The target is a DUF3718 domain-containing protein from Thalassotalea, and the sequence modelled may be one domain of it: MKNIIISASIIVLSLTFAPQSNASSIAQSLCEFVNVDNKVRLRSFLKANKLKVRNVFNSTSCNGQNLLEFAAQRNATETGTMIIRKLSKTIVKNNLAVLSSTSLSSVAEQRVNG
The binder is an antibody Fv, a heavy and a light variable domain, which began as: VH: QVKLVESGGGVVQPGRSLRLSCEASGFTIKDHFIHWVRQAPGKGLEWVAVINGNGSYEYYADSVKGRFTISRDNSKNTVFMQMDSLRAEDTAVYYCHRRFFSGNNIIAYWGQGTLVTVSS VL: DIQMTQSPSTLSASVGDRVTITCRASQFIYGNLAWYQQKPGKAPKLLIYKADKLASGVPSRFSGSGSETHFTLTISSLQPDDVATYYCQELYKFPYTFGQGTKVEIK

A model of the two together, with the target as the first chain:
Amino acid sequence: MKNIIISASIIVLSLTFAPQSNASSIAQSLCEFVNVDNKVRLRSFLKANKLKVRNVFNSTSCNGQNLLEFAAQRNATETGTMIIRKLSKTIVKNNLAVLSSTSLSSVAEQRVNG
Amino acid sequence: QVKLVESGGGVVQPGRSLRLSCEASGFTIKDHFIHWVRQAPGKGLEWVAVINGNGSYEYYADSVKGRFTISRDNSKNTVFMQMDSLRAEDTAVYYCHRRFFSGNNIIAYWGQGTLVTVSS
Amino acid sequence: DIQMTQSPSTLSASVGDRVTITCRASQFIYGNLAWYQQKPGKAPKLLIYKADKLASGVPSRFSGSGSETHFTLTISSLQPDDVATYYCQELYKFPYTFGQGTKVEIK
Repeated sequence: MKNIIISASIIVLSLTFAPQSNASSIAQSLCEFVNVDNKVRLRSFLKANKLKVRNVFNSTSCNGQNLLEFAAQRNATETGTMIIRKLSKTIVKNNLAVLSSTSLSSVAEQRVNG
Repeated sequence: QVKLVESGGGVVQPGRSLRLSCEASGFTIKDHFIHWVRQAPGKGLEWVAVINGNGSYEYYADSVKGRFTISRDNSKNTVFMQMDSLRAEDTAVYYCHRRFFSGNNIIAYWGQGTLVTVSS
Repeated sequence: DIQMTQSPSTLSASVGDRVTITCRASQFIYGNLAWYQQKPGKAPKLLIYKADKLASGVPSRFSGSGSETHFTLTISSLQPDDVATYYCQELYKFPYTFGQGTKVEIK
């Protein structure tokens, strides 16, 4: 009950994509944790729900952006670093343009290289 | 201080090749994206290519794709651009370029440029 | 590729005038935009990054705005040292596309 209310700002975002069902509560929560750059809450949320970021990345949209683009836009250094390290090298590589123009450039580079 | 120096420009006939170098000093290029940007005489800026820190990722503008190859030798602290099948429209000053973020700040470095002239 | 349409192509104004240069992206770029100043024979110099953040050492008369597809560079009081060509560049997707440039002159 209260978790639905906490997602109110994300619900408004989800309604902008009206032709499809609203974004899952998972996507809303991921976007919010990146928005506030709270690594501890992000990690706890993933663990509690037995989620891997790579498995939900393609279904997560934050204000029309994927999770890496949103992290870059928000300058979400802590959550962005954690997400980059958990995603496949291919997914990170496909987003290098927006990542390399932000504070996440170094960690994106490290992920692709190693 | 941090410096990028381009070299290898010159005058060549269409269909010929040139190899440009971008040598860095004052920092190690190993973990950094290096970009090439060109500017035809009297014209605007055009982004050309990028290479990542270990050379595993490259991206090219459509205007040069298949003809230009970006590479790096980190032991020489240098990025290269091999330009094959040169055309008149490749005539430009070629700059190498790097951005670096420190926290929320950005530092942009440009070389002085090297002129490539392709003429018959 | 993202197209960046810059206007005007040439701008003439008097010293002290407020001048505005615009740049329109063909898609949302989410504030991933830089502005550069270029004087003849020199490499470009970064003025603004992330659409509205002033680069170090750039005079405060320069400012930027925009976040979606419409971006502006404003010079609040044009100075003789501001005679240059100005470029926007999107930093959202490769290729990092530049606007075609705006030449600023003093009357």

Binder residues are numbered sequentially along each chain, so the numbers may differ from standard antibody schemes. Nothing here was tested at the bench: the structures are modelled, and every effect on binding is a model's prediction.

The site combines helical and loop surfaces. Target Glu69, Ala72 and Gln73 lie on one helical stretch, near the loop residues Asn63 to Gln65. Target Lys93 and Leu96 to Ser100 form another, followed by a polar loop, Ser101 to Ser103. Ser105, Ser106, Glu109 and Asn113 are helical again, while Asn75 sits in a loop. It is a largely polar surface with a few greasy spots, chiefly Leu96, Ala97 and Val98.

In the starting model, heavy Phe33 (CDR-H1) covered target Leu96 and Ser100. CDR-H2 addressed the last helix: the side chains of heavy Asn52 and Asn54 hydrogen-bonded to Asn113, and the backbone of heavy Gly53 to Glu109. In CDR-H3, heavy Phe101 lay over Ser101 to Ser103 and heavy Asn104 hydrogen-bonded to Asn75. The light chain brought Tyr30 to Gln65 and Gln73, Leu91 to Ser101, Tyr92 to Glu69 and Val98, and Phe94 and Tyr96 to Ala97.

The first candidate carried heavy p.Lys30His + p.Phe33His + p.Asn54Leu, and was predicted to weaken binding greatly, so the starting design remained the working design. Lys30 had only grazed target Glu109, but Phe33 covered Leu96 and Ser100, and Asn54 both touched and hydrogen-bonded to Asn113. The model could not place the new side chains reliably. Histidine is less greasy than phenylalanine, and leucine cannot hydrogen-bond through its side chain, so both swaps plausibly hurt, though the three were never separated.

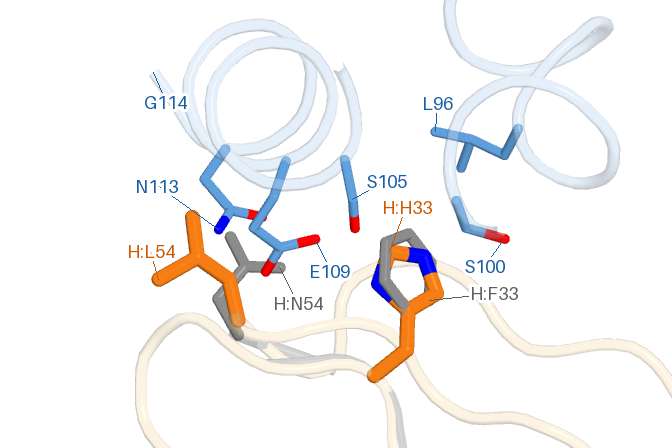
Heavy p.Phe33His and p.Asn54Leu laid onto the earlier design's pose, near target Leu96, Ser100, Glu109 and Asn113; the old side chains are gray, the new ones orange and the target's residues blue. Each close-up shows one of several predicted models, with close polar atoms joined by dashes; some don't hold up in repeat predictions, and the text doesn't count them.

Next came a single substitution in CDR-H3, heavy p.Gly103Ala. Predicted affinity fell sharply, and the candidate was set aside. Gly103 had made only slight contact with target Ser103, and the alanine version gave no dependable placement. The lost contact is too small to explain the fall. One possibility is that the loop needs glycine's flexibility here, since even a methyl group restricts the backbone.

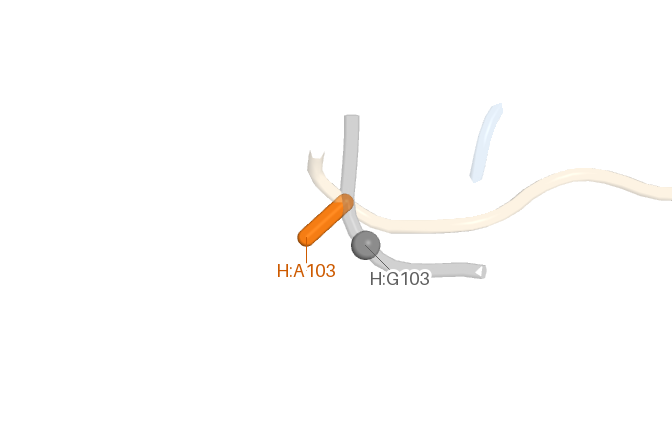
Heavy p.Gly103Ala laid onto the earlier design's pose, with no target residue close enough to be drawn.

With heavy p.Phe101Gln, predicted binding was essentially unchanged, and the working design stayed as it was. Phe101, in CDR-H3, had rested on target Ser101, Thr102 and Ser103; Gln101 kept the last two. Around it, heavy Arg99 moved against Ser101 and heavy Ser56 hydrogen-bonded to Asn113. In exchange, heavy Asn104 lost its bond to Asn75, light Leu91 left Ser101, and heavy Asp31 came near the like-charged Glu109. The gains and losses may roughly cancel: a polar side chain appears tolerable beside these hydroxyl-bearing residues.

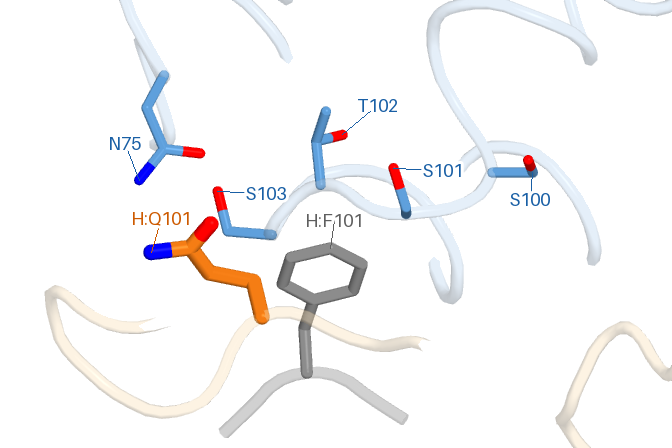
Heavy p.Phe101Gln beside target Asn75, Ser100, Ser101, Thr102 and Ser103.

The light chain's CDR-L3 was altered next, by p.Leu91His, and the predicted effect was strongly negative; the substitution was not kept. Leu91 had touched target Ser101 and hydrogen-bonded to it through its backbone. No trustworthy placement emerged for His91. Those contacts cannot be the whole story, because the preceding candidate lost them without a predicted penalty. Exchanging a greasy side chain for a bulkier, more polar one may have disturbed the surrounding loop.

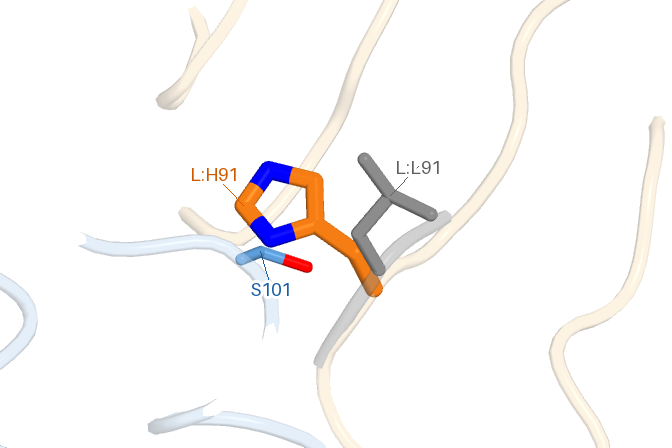
Light p.Leu91His and target Ser101.

Another candidate joined heavy p.Gly53Phe + light p.Tyr30Arg + light p.Tyr92Phe. It was computed to be highly unfavorable, and the working design was retained. Heavy Gly53 had offered its backbone to target Glu109; light Tyr30 (CDR-L1) had lain on Gln65 and Gln73; light Tyr92 (CDR-L3) had hydrogen-bonded to Glu69 while covering Glu69 and Val98. None of the replacements could be positioned with confidence. Phenylalanine at light 92 lacks the hydroxyl needed for the side-chain bond to Glu69, a likely cost, but the blame cannot be divided among the three.

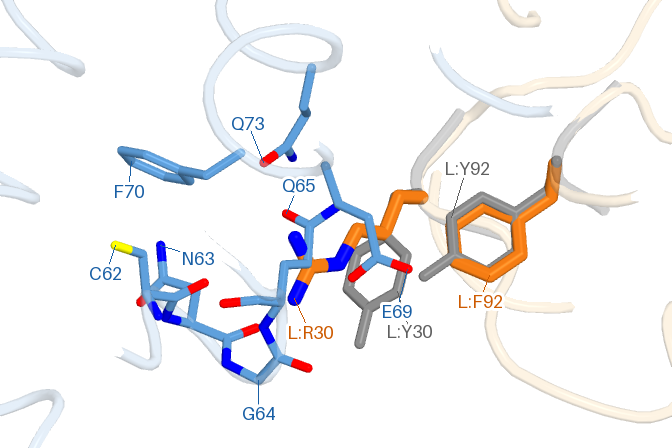
Light p.Tyr30Arg and p.Tyr92Phe laid onto the earlier design's pose, near target Gly64, Gln65, Glu69 and Gln73.

Heavy p.Phe33Trp + p.Phe101Glu followed, and predicted binding was greatly reduced; neither substitution was carried forward. Trp33 looked suitable, keeping target Leu96 and Ser100 and adding a hydrogen bond to Ser105. Glu101, however, merely brushed Ser101, where Phe101 had covered three residues. Elsewhere, the side-chain bonds from heavy Asn52 to Asn113 and from heavy Asn104 to Asn75 disappeared. The lost coverage at 101 may matter, but the contacts do not account for so large a drop, and the pair was not split.

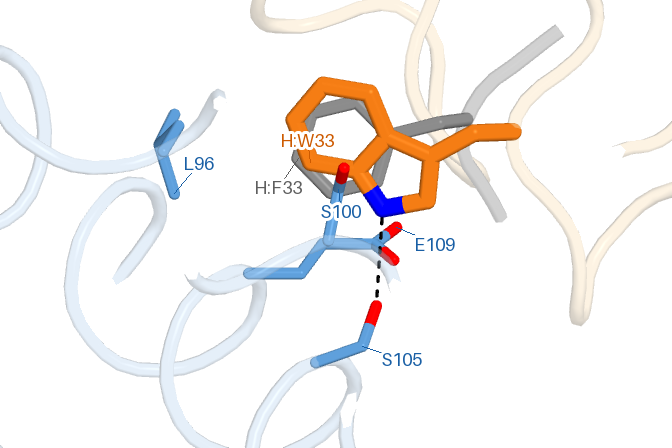
Heavy p.Phe33Trp near target Leu96, Ser100, Ser105 and Glu109.

In CDR-H2, heavy p.Asn52Pro + p.Gly53Ser was predicted to weaken binding severely, and the earlier residues stayed. Asn52 had hydrogen-bonded to target Asn113, and the backbone of Gly53 to Glu109. With both changed, the model gave no placement worth trusting. Proline has no side-chain hydrogen-bonding group and stiffens the backbone, which probably suits this polar helix poorly. How much the serine contributed is unknown.

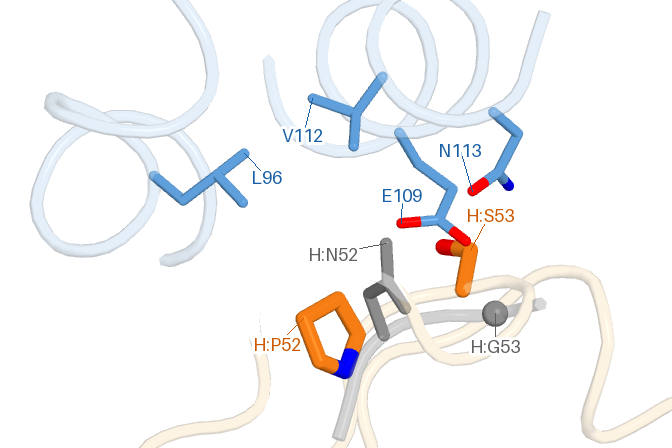
Heavy p.Asn52Pro and p.Gly53Ser laid onto the earlier design's pose, near target Leu96, Glu109, Val112 and Asn113.

Then came heavy p.Arg99Leu + heavy p.Phe101Glu + light p.Gly31Thr. This candidate was predicted to strengthen binding, and all three substitutions entered the working design. Heavy Arg99 and light Gly31 had lacked steady target contacts. Leu99 now rested on target Ser101, and Thr31 hydrogen-bonded to Gln73, something glycine, having no side chain, could not do in that way. Glu101 exchanged Phe101's coverage of the loop for contact with Asn75 and a backbone-to-backbone bond with Ser101. Light Tyr30 also hydrogen-bonded to the backbone of Gly64. Gone were heavy Asn104's bond to Asn75 and light Leu91's contacts with Ser101. The gain belongs to the trio; no single member can claim it.

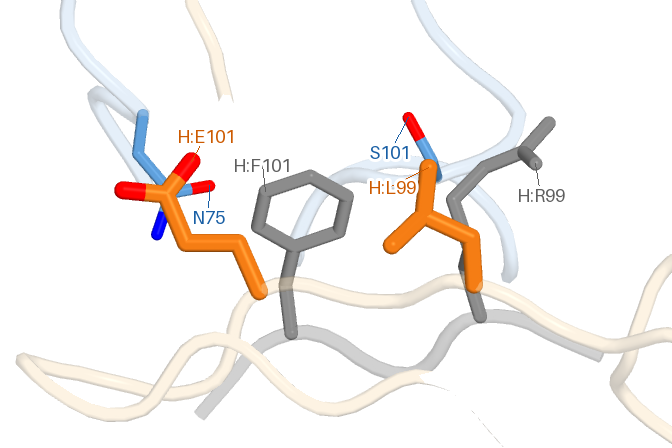
Heavy p.Arg99Leu and p.Phe101Glu beside target Asn75 and Ser101, with the old binder laid onto the new pose.

Heavy p.Phe100Tyr, also in CDR-H3, left predicted affinity about where it was, and phenylalanine was kept. Before and after, residue 100 did no more than skim target Ser101. The added hydroxyl found no listed partner, which fits the flat result: polarity helps only if it reaches something.

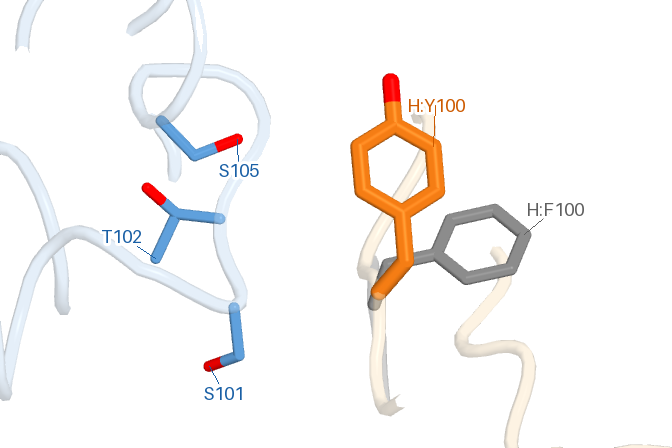
Heavy p.Phe100Tyr near target Ser101, Thr102 and Ser105.

The following candidate combined heavy p.Phe33Met + heavy p.Glu101Gly + light p.Leu91Val, and its predicted effect was negative. The working design did not change. Met33 held target Leu96 and gained Glu109, including a backbone hydrogen bond, but gave up Ser100. Gly101 lost Asn75 while its backbone bonded to Thr102 and Ser105. Val91 settled against Ser101, where Leu91 had by now only skirted Ala97 and Val98. New contacts thus accompanied a poorer prediction. Loss of the aromatic ring at 33 and of the side chain at 101 are plausible costs, but they were not tested apart.

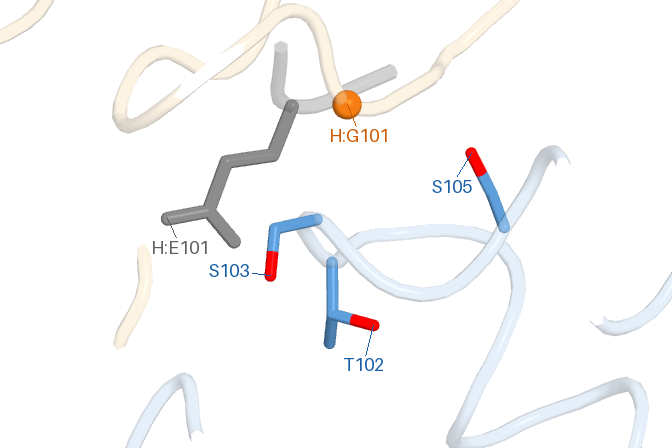
Heavy p.Glu101Gly near target Thr102, Ser103 and Ser105, with the old binder laid onto the new pose.

Light p.Tyr92His was tried alone, and predicted binding was very much reduced, so the tyrosine remained. Tyr92 had hydrogen-bonded to target Glu69 and covered both Glu69 and Val98. His92 retained only glancing contact with Glu69, Ala97 and Val98. Although histidine is polar and aromatic, its ring is smaller and it has no phenol hydroxyl. It apparently could not replace tyrosine's combination of surface and hydrogen bond.

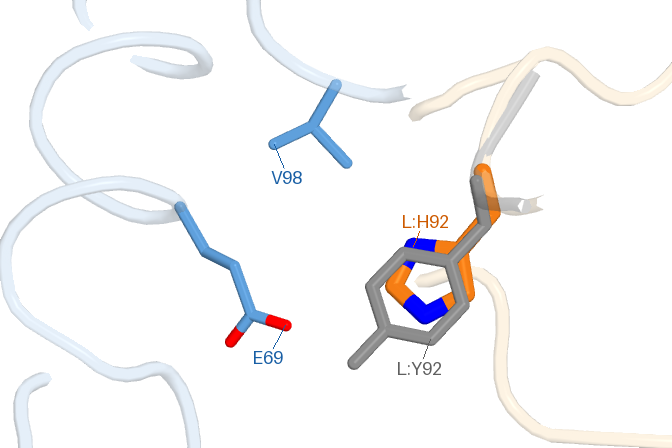
Light p.Tyr92His beside target Glu69 and Val98.

Position 100 of the heavy chain was revisited with p.Phe100Lys. The substitution was computed to be favorable and joined the working design. Where Phe100 had scarcely met Ser101, Lys100 lay along target Thr102 and hydrogen-bonded to Ser105. A long, charged side chain plausibly suits this hydroxyl-rich patch better than a greasy ring. Since this was a single change, the predicted gain can be credited to it.

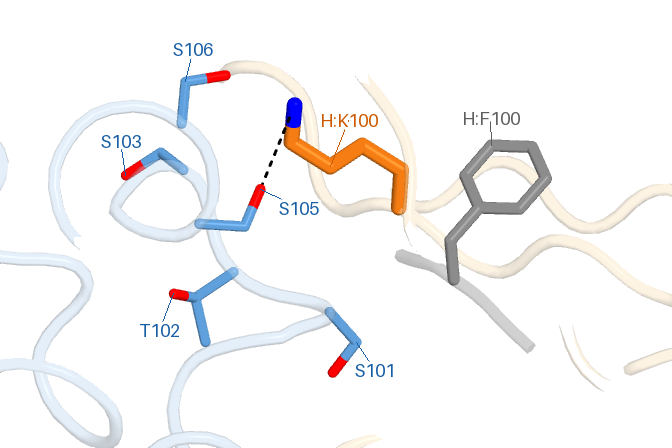
Heavy p.Phe100Lys near target Ser101, Thr102, Ser103, Ser105 and Ser106.

Heavy p.Phe33Trp + p.Asn52Ser brought tryptophan back to CDR-H1 with a new partner in CDR-H2. Predicted binding was improved, and both substitutions were adopted. In the working design, Phe33 already touched target Leu96, Ser100 and Ser105, and Trp33 touched the same three. Asn52 had rested on Glu109; Ser52 did so too and added a hydrogen bond. That bond between a hydroxyl and an acid is a reasonable source of some of the gain, while tryptophan's larger ring may supply more greasy surface. The split between them is unknown.

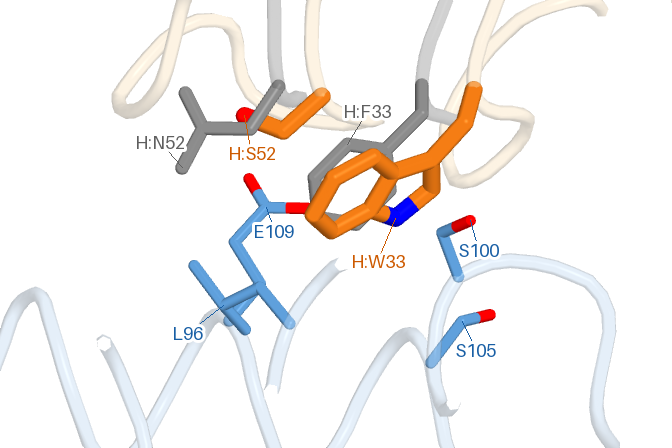
Heavy p.Phe33Trp and p.Asn52Ser near target Leu96, Ser100, Ser105 and Glu109.

Heavy p.Ser56Asn + light p.Phe94Leu was next, and predicted affinity fell; the candidate was dropped. The altered residues kept their neighbors: heavy 56 still touched target Asn113, and light 94 still touched Ala97. Nearby, heavy Trp33 gained Ala97 and Glu109 but left Ser105, heavy Ser52 no longer rested on Glu109, and light Tyr92 drew away from Val98. Leucine offers no aromatic face, which may count against it at light 94, but the contacts do not settle the cause.

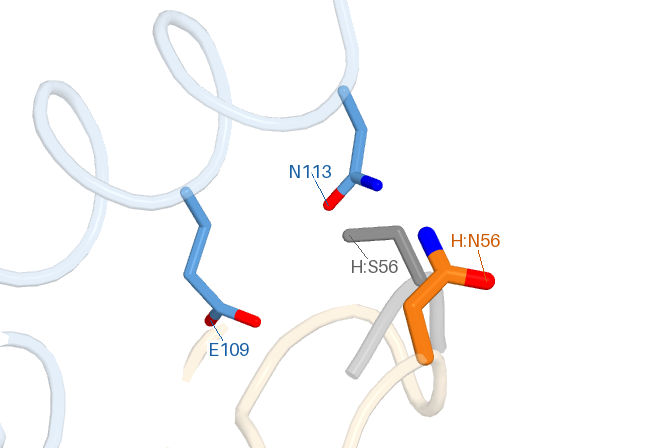
Heavy p.Ser56Asn near target Glu109 and Asn113.

With heavy p.Gly53Asn + p.Glu101Tyr, the predicted effect was again negative, and glycine and glutamate stayed. Locally, the contacts grew: Asn53 kept its backbone bond to target Glu109 and added a hydrogen bond to Ser106, while Tyr101 kept Asn75 and the backbone pairing with Ser101 and added Thr102. Farther off, heavy Lys100 lost Thr102, and light Lys50 lost its hydrogen bond to the backbone of Ala72. Those losses may outweigh the gains, though the contacts alone cannot prove it.

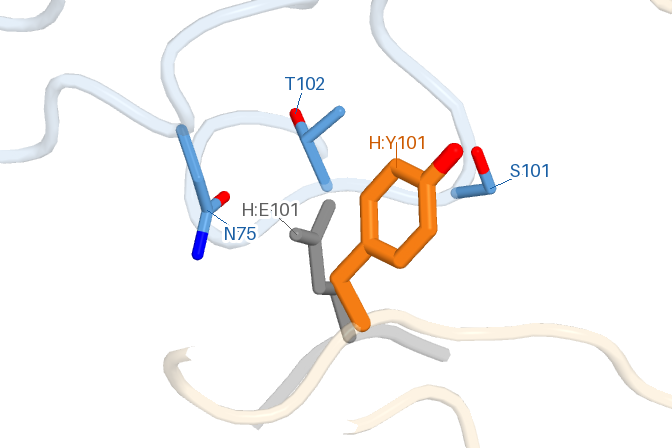
Heavy p.Glu101Tyr beside target Asn75, Ser101 and Thr102.

Heavy p.Asn54Ala + p.Ala108Ser made little difference to predicted binding, and the working design was left alone. Asn54 had touched target Glu109 and bonded to it through its backbone; Ala54 kept the backbone bond. Heavy Gly55 and Ser56 also formed backbone bonds to Glu109. Residue 108, in CDR-H3, had no steady target contact with either side chain. The likely reading is that the asparagine side chain adds little in this context, because the backbone does the bonding.

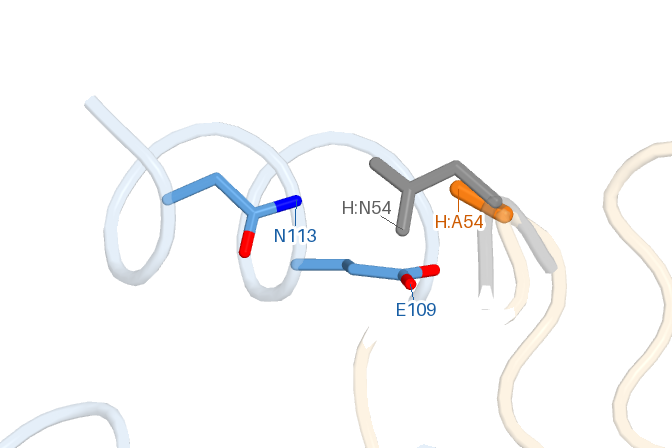
Heavy p.Asn54Ala near target Glu109 and Asn113.

Heavy p.Lys100Phe + light p.Tyr92Asp + light p.Tyr96Thr was predicted to weaken binding drastically, and nothing was carried forward. Phe100 touched target Ser101 and Thr102, so contact was not lost there. In CDR-L3, Asp92 replaced a hydrogen bond to Glu69 with a nearby like charge, which should repel. Thr96 barely reached Ala97, whereas Tyr96 had covered it and hydrogen-bonded to its backbone and to Ser100. The light-chain changes look the more damaging, but the three were made together.

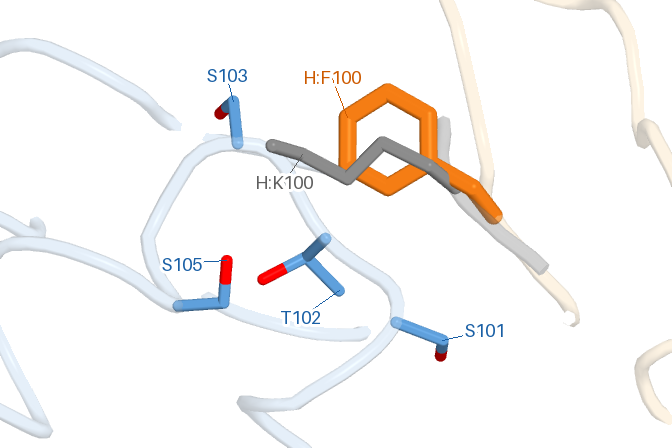
Heavy p.Lys100Phe near target Ser101, Thr102, Ser103 and Ser105.

The best design overall is therefore the working design set by heavy p.Phe33Trp + p.Asn52Ser. It also carries heavy p.Arg99Leu, p.Phe100Lys and p.Phe101Glu, and light p.Gly31Thr. Its predicted binding is much stronger than the starting design's, and its modelled interface is confident: VH: QVKLVESGGGVVQPGRSLRLSCEASGFTIKDHWIHWVRQAPGKGLEWVAVISGNGSYEYYADSVKGRFTISRDNSKNTVFMQMDSLRAEDTAVYYCHRLKESGNNIIAYWGQGTLVTVSS VL: DIQMTQSPSTLSASVGDRVTITCRASQFIYTNLAWYQQKPGKAPKLLIYKADKLASGVPSRFSGSGSETHFTLTISSLQPDDVATYYCQELYKFPYTFGQGTKVEIK

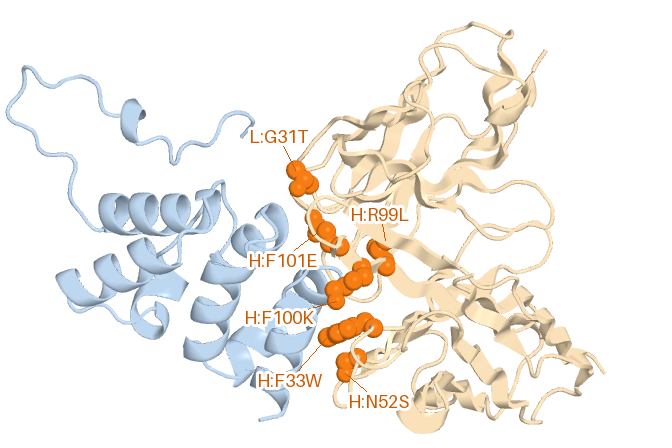
The whole final complex, with the target in pale blue, the binder in pale orange and the side chains that differ from the start as orange spheres.

Taken together, the predictions favor a binder that pairs aromatic side chains with the target's greasy spots and polar ones with its hydroxyls, amides and acid groups. The clearest demand is at light 92: tyrosine meets target Glu69 and Val98, histidine alone was predicted to be far worse, and candidates with phenylalanine or aspartate also fared badly. An acid facing Glu69 is best avoided. Light Tyr96 and Phe94 cover Ala97, and keeping both aromatic is favored, with less certainty because their replacements came in combinations.

At heavy 33, a large aromatic over Leu96 and Ser100 seems best. Tryptophan's success depended on context, however, since it appeared in both a poor and a good combination. Heavy 52 favors a small hydrogen-bonding residue for Glu109, and heavy Gly53 is best left alone, as every candidate that changed it was predicted to be worse. The side chain at heavy 54 seems less important in the final setting.

In CDR-H3, lysine at 100 has the best-isolated support, lying against Thr102. Glutamate at 101 worked alongside Leu99 and light Thr31 but not in its earlier pairing, so it should be treated as part of a set. Heavy Gly103 and light Leu91 are poor places to experiment: single changes there were predicted to be very costly, for reasons the contacts do not fully show. More contacts did not always mean a better prediction, so a new one is worth having only if the rest of the interface stays in place.